The target is the bacterial mobilization protein MobS, possibly just one domain of it: MSLLGGNDLKEQQKINELELKINREKQKLDKKLTRQKILLGAFLVDALEKDSVDGLKKYTADNLLDFLTRQTDKELMKDFVVSLGGVMPVENEGDL

The starting binder is a nanobody of 122 residues: DVQLVESGGGSVQAGGSLRLSCAASGRNVINILRAWFRQAPGKEREFVVAIEYSDGDTSYADSVKGRFTISVDNAKDTVYLQMNSLKPEDTAVYYCAAWAMDILTSTLHGYWGLGTQVTVSS

The site is helical, and mixes hydrophobic target residues such as Leu18, Ile22, Leu29 and Leu33 with charged ones such as Lys21, Glu25, Asp30 and Lys37. The nanobody meets it with all three CDR loops and some framework. Numbering runs sequentially along each chain, with no antibody scheme. Nothing here has been made or assayed, so every structure and binding effect is a prediction.

Every change is in the binder, and each mutant is built on and compared with the current lead, the best design so far.

What happens when the starting design takes Ile30Thr, Leu104Tyr and Gly110Lys? Predicted affinity falls. Before, Ile30 in CDR1 rests on the target's Leu29 and Leu33, the backbone of Leu104 in CDR3 hydrogen-bonds to target Lys37, and Gly110 has no stable partner. The mutant has no reliable placement, so its contacts cannot explain the loss.

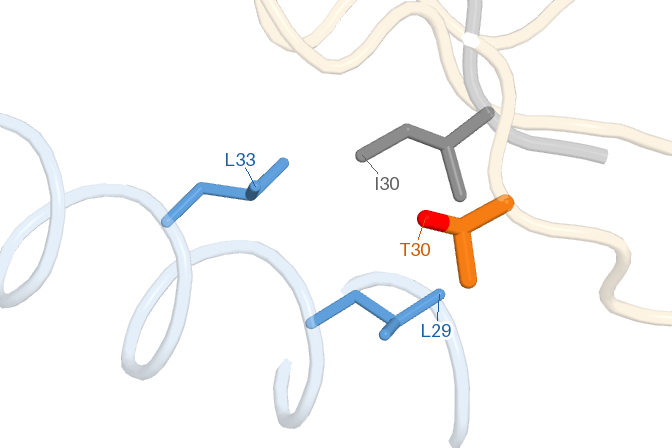
Ile30Thr beside target Leu29 and Leu33, with the old side chain gray, the new one orange and target residues blue. Dashes in these pictures mark polar contacts in a single prediction; only those that persist from model to model count as bonds in the text.

How about two aromatics, Ile30Phe and Ser106Tyr? Predicted affinity falls sharply, again without a dependable pose. Rings replace both the isoleucine on the target's leucines and the small CDR3 serine that hydrogen-bonds to target Lys37. Either might be hard to accommodate.

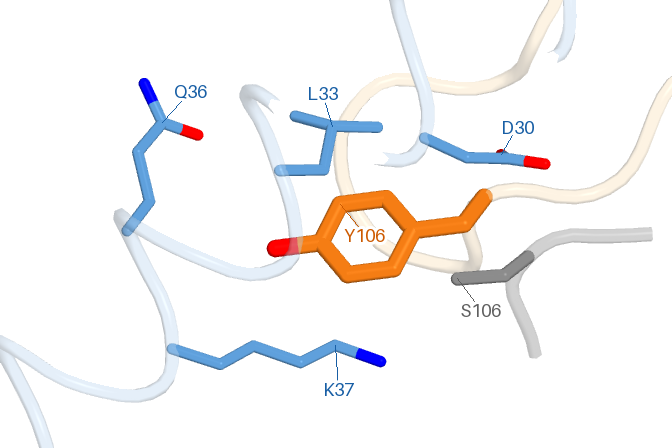
Ser106Tyr with target Asp30, Leu33, Gln36 and Lys37.

What do Ile32Leu, Ser106Thr and Leu108Phe do? They bring a large fall in predicted affinity. In the current lead, Ile32 lies against target Ile22, Glu25, Lys26 and Leu29, and Leu108 shares Ile22 and Lys26. All three changes roughly preserve polarity while altering shape, so fit may matter, but no trustworthy complex emerges to show it.

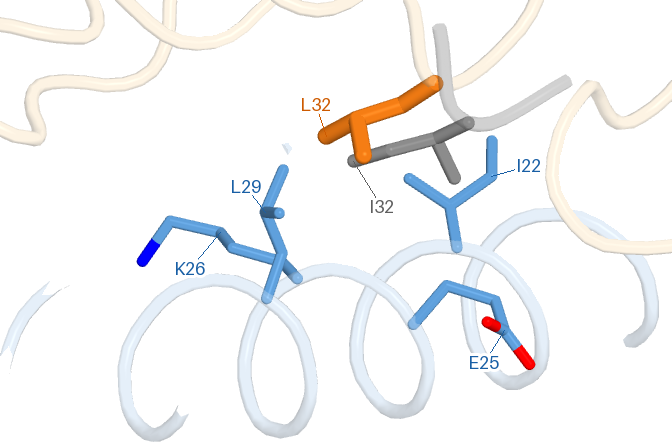
Ile32Leu among target Ile22, Glu25, Lys26 and Leu29.

Where do Asp57Val, Ser59Asp and Gly110Trp take us? Predicted affinity falls a long way. In CDR2, Asp57 originally grazes target Lys21 and Ser59 hydrogen-bonds to it. Shifting the acid to position 59 looks reasonable beside a lysine, but it comes with a bulky tryptophan in CDR3, and the pose is too uncertain to separate their effects.

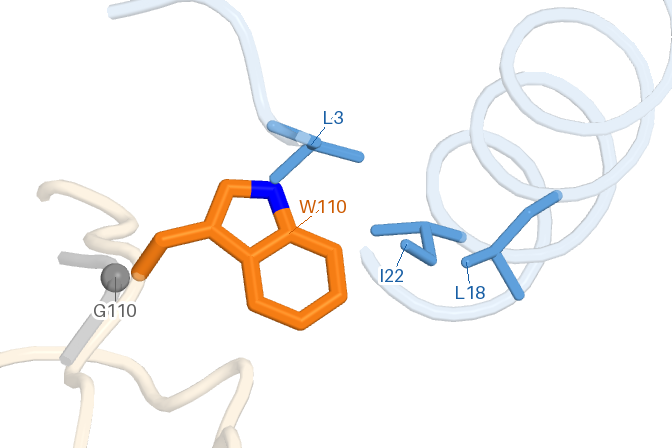
Gly110Trp with target Leu3, Leu18 and Ile22.

And Ile30Pro with Ser59Thr? Predicted affinity falls steeply, and the binder cannot be placed with confidence. Threonine retains the kind of hydroxyl that bonded to target Lys21, whereas proline constrains the backbone and might distort CDR1 beside the target's leucines.

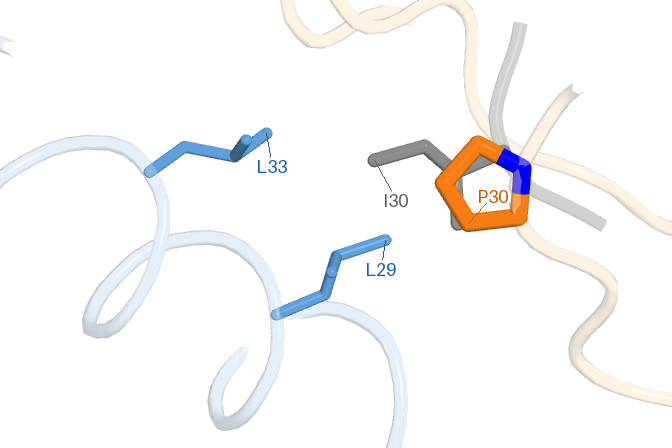
Ile30Pro next to target Leu29 and Leu33.

What comes of Leu33Ser and Ala50Arg? Predicted affinity falls. Ser33 still touches target Ile22, as the leucine did. Where Ala50 only brushed target Leu18, arginine lies against Leu18 and Lys21, bringing positive charges together. That repulsion may contribute, as may the loss of a backbone hydrogen bond from framework Phe47 to target Glu11.

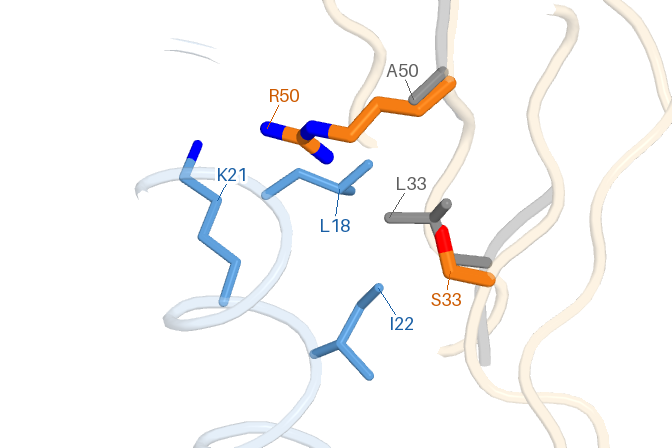
Ala50Arg and Leu33Ser with target Leu18, Lys21 and Ile22.

How does the binder fare with Asn28Phe and Ser106Gln? Predicted affinity rises, and this mutant becomes the current lead. Position 28 has no lasting target contact before or after. Serine at 106 bonded only to target Lys37, but glutamine hydrogen-bonds to Asp30, Thr34 and Lys37 and lies against Leu33. A longer side chain whose amide both donates and accepts hydrogen bonds suits such a mixed patch, and is the likelier cause, though it is not tested alone. The binder's Tyr60 and Asp62 also engage target Lys14.

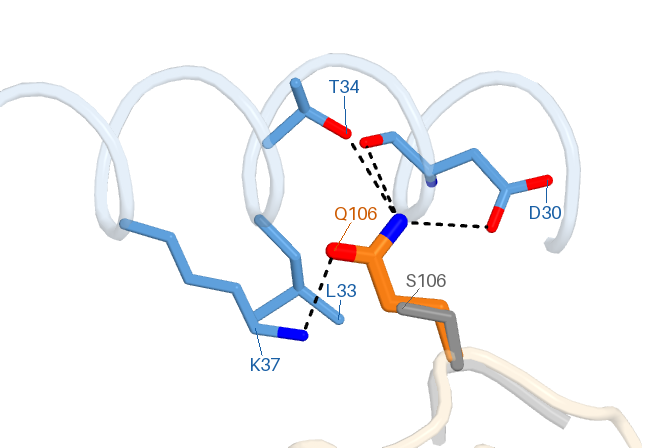
Ser106Gln with target Asp30, Leu33, Thr34 and Lys37.

What if we now make Ile30Leu and Leu108Asn? Predicted affinity falls. Leu30 keeps target Leu29 but loses Leu33, and Asn108 keeps target Lys26 but loses Ile22. Thinner hydrophobic packing in both places is a plausible reason.

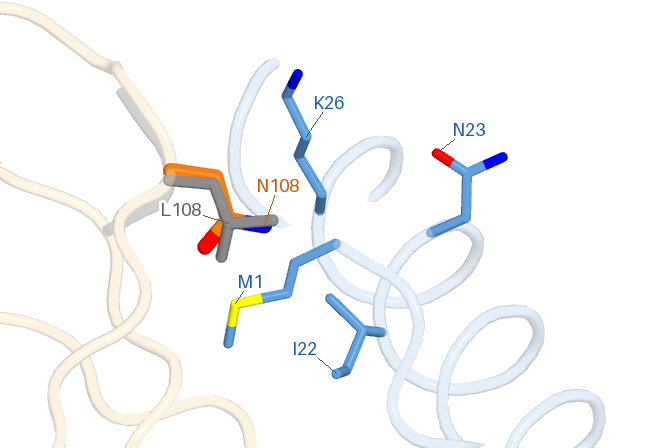
Leu108Asn with target Met1, Ile22, Asn23 and Lys26.

What about Ile32Asn, Leu33Ile and Ser59Arg? The fall in predicted affinity is large, and no convincing pose remains. The binder's Ile32 and Leu33 both covered target Ile22, while Ser59 skimmed Leu18. An amide may be a poor neighbor for Ile22, and arginine adds positive charge to a lysine-rich region, but both are conjectures.

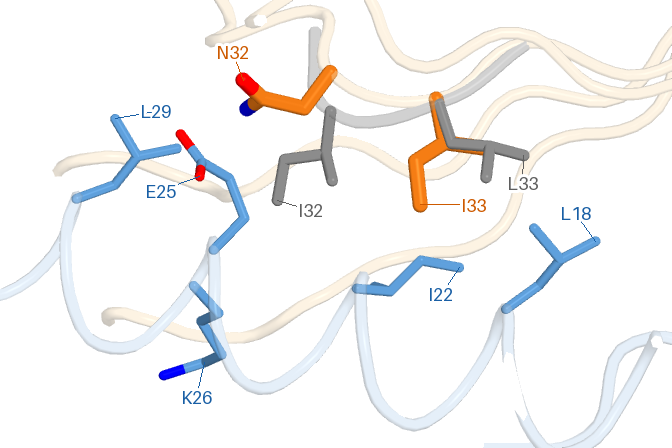
Ile32Asn and Leu33Ile, overlaid on the earlier design's pose, with target Leu18, Ile22, Glu25, Lys26 and Leu29.

What follows from Ser54Arg, Ala100Met and Ile103Phe? Predicted affinity rises, and all three are carried forward. Ser54 hardly reached target Glu25; arginine forms a salt bridge with it, despite the nearby positive charge of Lys28. Phe103 keeps the isoleucine's contact with target Leu33 and its backbone bond to Lys37, while its broader ring spreads over Gln36, Lys37 and Leu40. Position 100 still has no steady partner. The charge pair and the wider packing could each help.

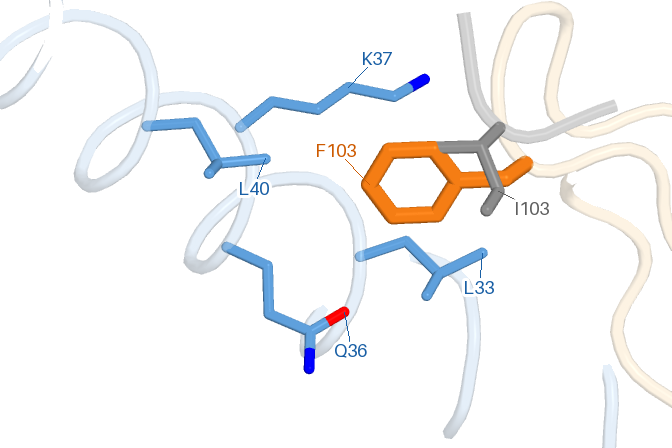
Ile103Phe against target Leu33, Gln36, Lys37 and Leu40.

What is the effect of Phe103Trp, Gln106Tyr and Gly110Ala? Predicted affinity falls heavily, with no credible placement. All three enlarge CDR3 residues: the ring on target Leu33 and Leu40, the glutamine bonded to Asp30, Thr34 and Lys37, and a glycine that just brushes Leu3 and Leu4. Crowding is possible, though unconfirmed.

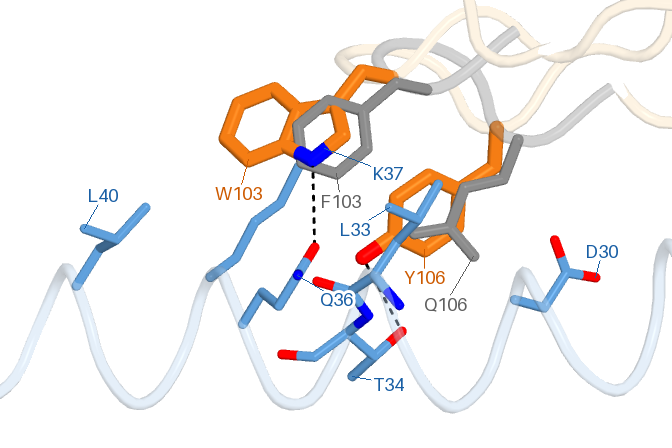
Gln106Tyr and Phe103Trp with target Asp30, Leu33, Thr34, Gln36, Lys37 and Leu40.

How do Ile32Val, Leu33Ala and Glu52Ile turn out? Predicted affinity rises, giving a new current lead. The smaller Val32 and Ala33 let go of target Leu29 and Leu18 respectively, but both hold Ile22. Glu52 had a salt bridge to target Lys21 while sitting near the like-charged Glu25; isoleucine packs against both. A neutral side chain may suit a spot between opposite charges, though the trimming of CDR1 could matter too. The binder's Phe47 also gains contacts with target Glu11 and Ile15.

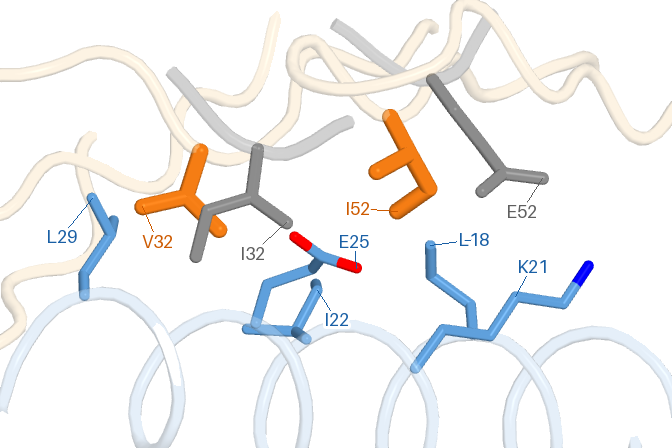
Ile32Val and Glu52Ile with target Leu18, Lys21, Ile22, Glu25 and Leu29.

What do we get from Met101Leu, Phe103Val and Thr107Glu? Predicted affinity holds about level, so the current lead stays. Leu101 keeps the methionine's contacts with target Lys26, Leu29 and Leu33, dropping Asp30. Val103 stops packing against target Lys37 and Leu40 but retains Leu33 and the backbone bond. Position 107 finds no regular partner either way.

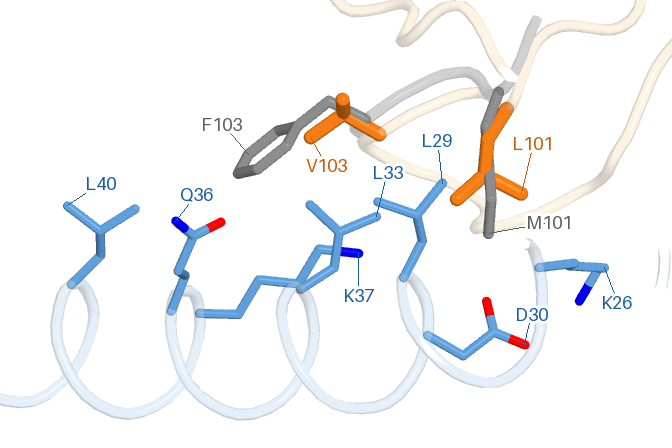
Met101Leu and Phe103Val with target Lys26, Leu29, Asp30, Leu33, Gln36, Lys37 and Leu40.

And Met101Leu and Phe103Val by themselves? Again predicted affinity hardly moves, and neither is kept. Leu101 sits as before, while Val103 retains only its backbone bond to target Lys37. The comparison suggests that Thr107Glu matters little, and that the ring at 103 is dispensable in this setting.

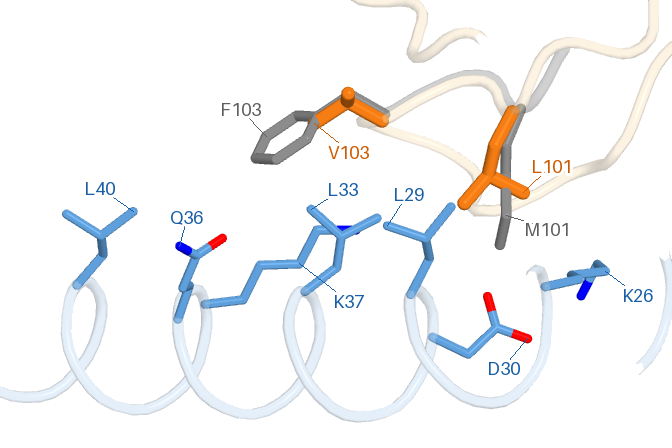
Met101Leu and Phe103Val near target Lys26, Leu29, Asp30, Leu33, Gln36, Lys37 and Leu40.

What happens with Arg54Tyr, Ser59Gln and Phe103Glu? Predicted affinity falls. Tyr54 touches target Glu25 but cannot form the salt bridge, and Gln59, like the serine, makes only glancing contact. Glu103 keeps the backbone bond to target Lys37 and sheds the ring's packing. Since valine shed that packing at little cost, the missing salt bridge or a charge near the target's leucines is a likelier explanation.

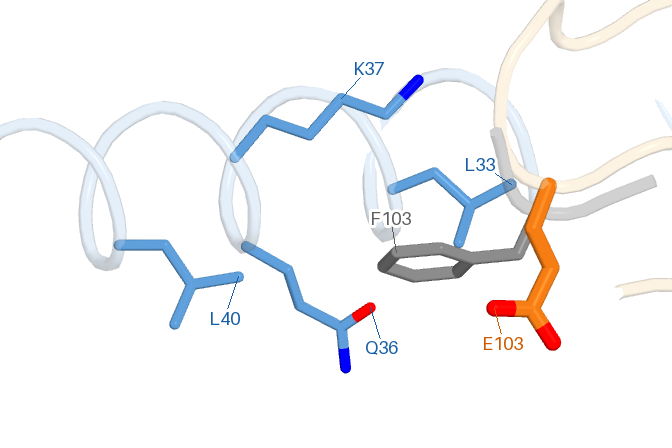
Phe103Glu with target Leu33, Gln36, Lys37 and Leu40.

What of Ile52Arg, Ser59Lys and Phe103Gln? Predicted affinity falls markedly. Arg52 forms a salt bridge with target Glu25, and Lys59 another with Glu17. However, position 52 no longer packs against target Lys21, Gln103 keeps only the backbone bond, and the binder's Val32 leaves target Ile22. The new charge pairs apparently fail to repay what is lost.

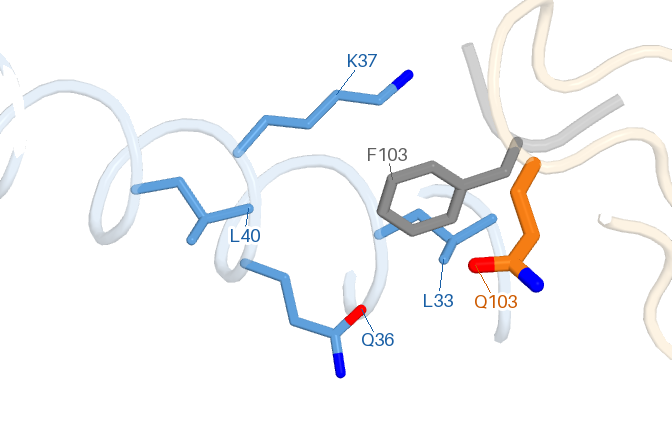
Phe103Gln with target Leu33, Gln36, Lys37 and Leu40.

How about Arg54Ser, Met101Lys and Phe103Val? Predicted affinity falls. Ser54 reduces the salt bridge with target Glu25 to a hydrogen bond. Lys101 pairs with target Asp30, but brings its charge close to Lys26, where methionine simply packed. Val103, still on target Leu33, was tolerated earlier, so suspicion rests on the other two changes.

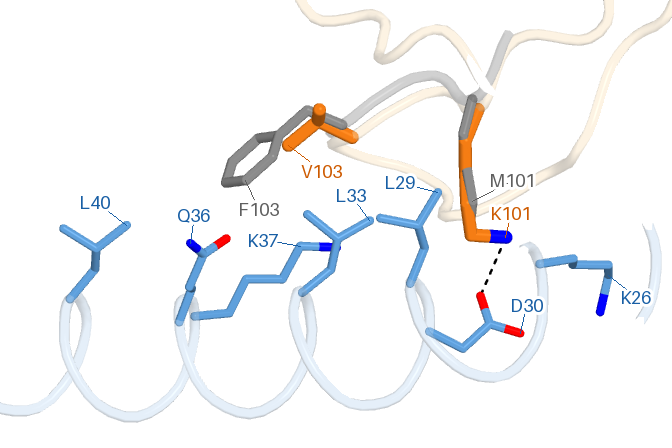
Met101Lys and Phe103Val with target Lys26, Leu29, Asp30, Leu33, Gln36, Lys37 and Leu40.

Where do Asp57Tyr, Gln106Tyr and Leu108Ile leave the design? Predicted affinity falls substantially. Tyr57 trades a salt bridge with target Lys21 for packing. Tyr106 lies along the glutamine's patch and bonds to target Leu33 and Thr34, but loses the hydrogen bonds to Asp30 and Lys37. Ile108 adds target Ile22 to its contact with Lys26. Extra packing seems a poor substitute for these matched polar interactions.

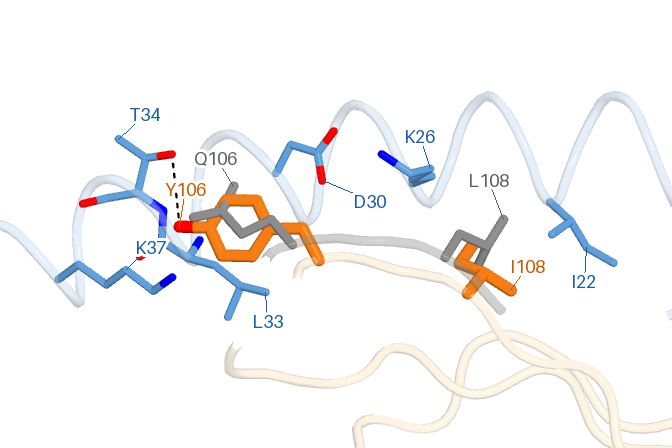
Gln106Tyr and Leu108Ile with target Ile22, Lys26, Asp30, Leu33, Thr34 and Lys37.

What do Gly56Arg and Met101Leu bring? Predicted affinity is essentially unchanged, and the current lead stands. Position 56 in CDR2 has no consistent target contact as either residue. Leu101 once more covers target Lys26, Leu29 and Leu33 without Asp30, apparently an adequate stand-in for methionine.

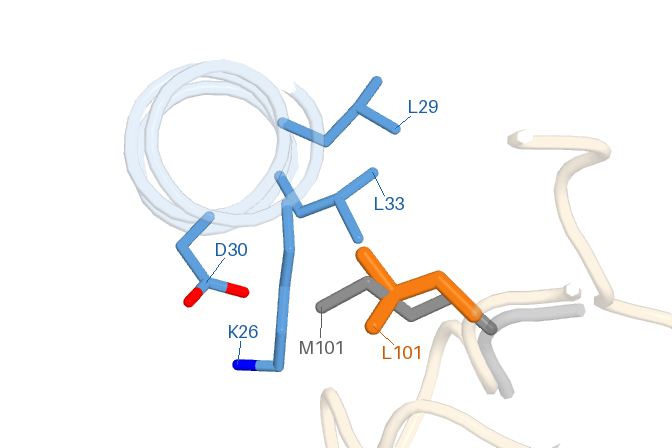
Met101Leu with target Lys26, Leu29, Asp30 and Leu33.

The best design overall carries Asn28Phe, Ile32Val, Leu33Ala, Glu52Ile, Ser54Arg, Ala100Met, Ile103Phe and Ser106Gln. Its predicted affinity is far above that of the start, although confidence in the modelled interface is only moderate.

Its sequence is: DVQLVESGGGSVQAGGSLRLSCAASGRFVINVARAWFRQAPGKEREFVVAIIYRDGDTSYADSVKGRFTISVDNAKDTVYLQMNSLKPEDTAVYYCAAWMMDFLTQTLHGYWGLGTQVTVSS

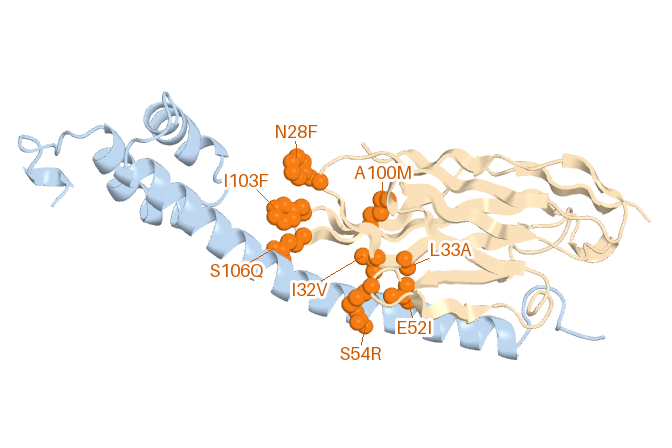
The final complex, with the target pale blue, the binder pale orange and side chains that differ from the start as orange spheres.

So what does this target want? Allowing that the changes always came in groups, the predictions favor hydrophobic cover along the helical face. The binder's Ile30 and a methionine or leucine at 101 meet target Leu29 and Leu33, while small residues at 32 and 33 join Trp99 on target Ile22. Position 103 does well with phenylalanine or valine, its backbone bonded to target Lys37, and framework Phe47 holds the stretch from target Glu11 to Ile15.

Among the target's polar residues, the predictions favor binder Gln106 bridging Asp30, Thr34 and Lys37, Arg54 paired with Glu25, Asp57 paired with Lys21, and a neutral Ile52 against Lys21 and Glu25. They argue against tyrosine at binder position 106, polar residues at 103, and positive charge at 50, 52 or 101, close to the target's lysines. Every mutant that replaces Ile30, Ser59, Leu108 or Gly110 also has lower predicted affinity, so those binder residues are best left in place.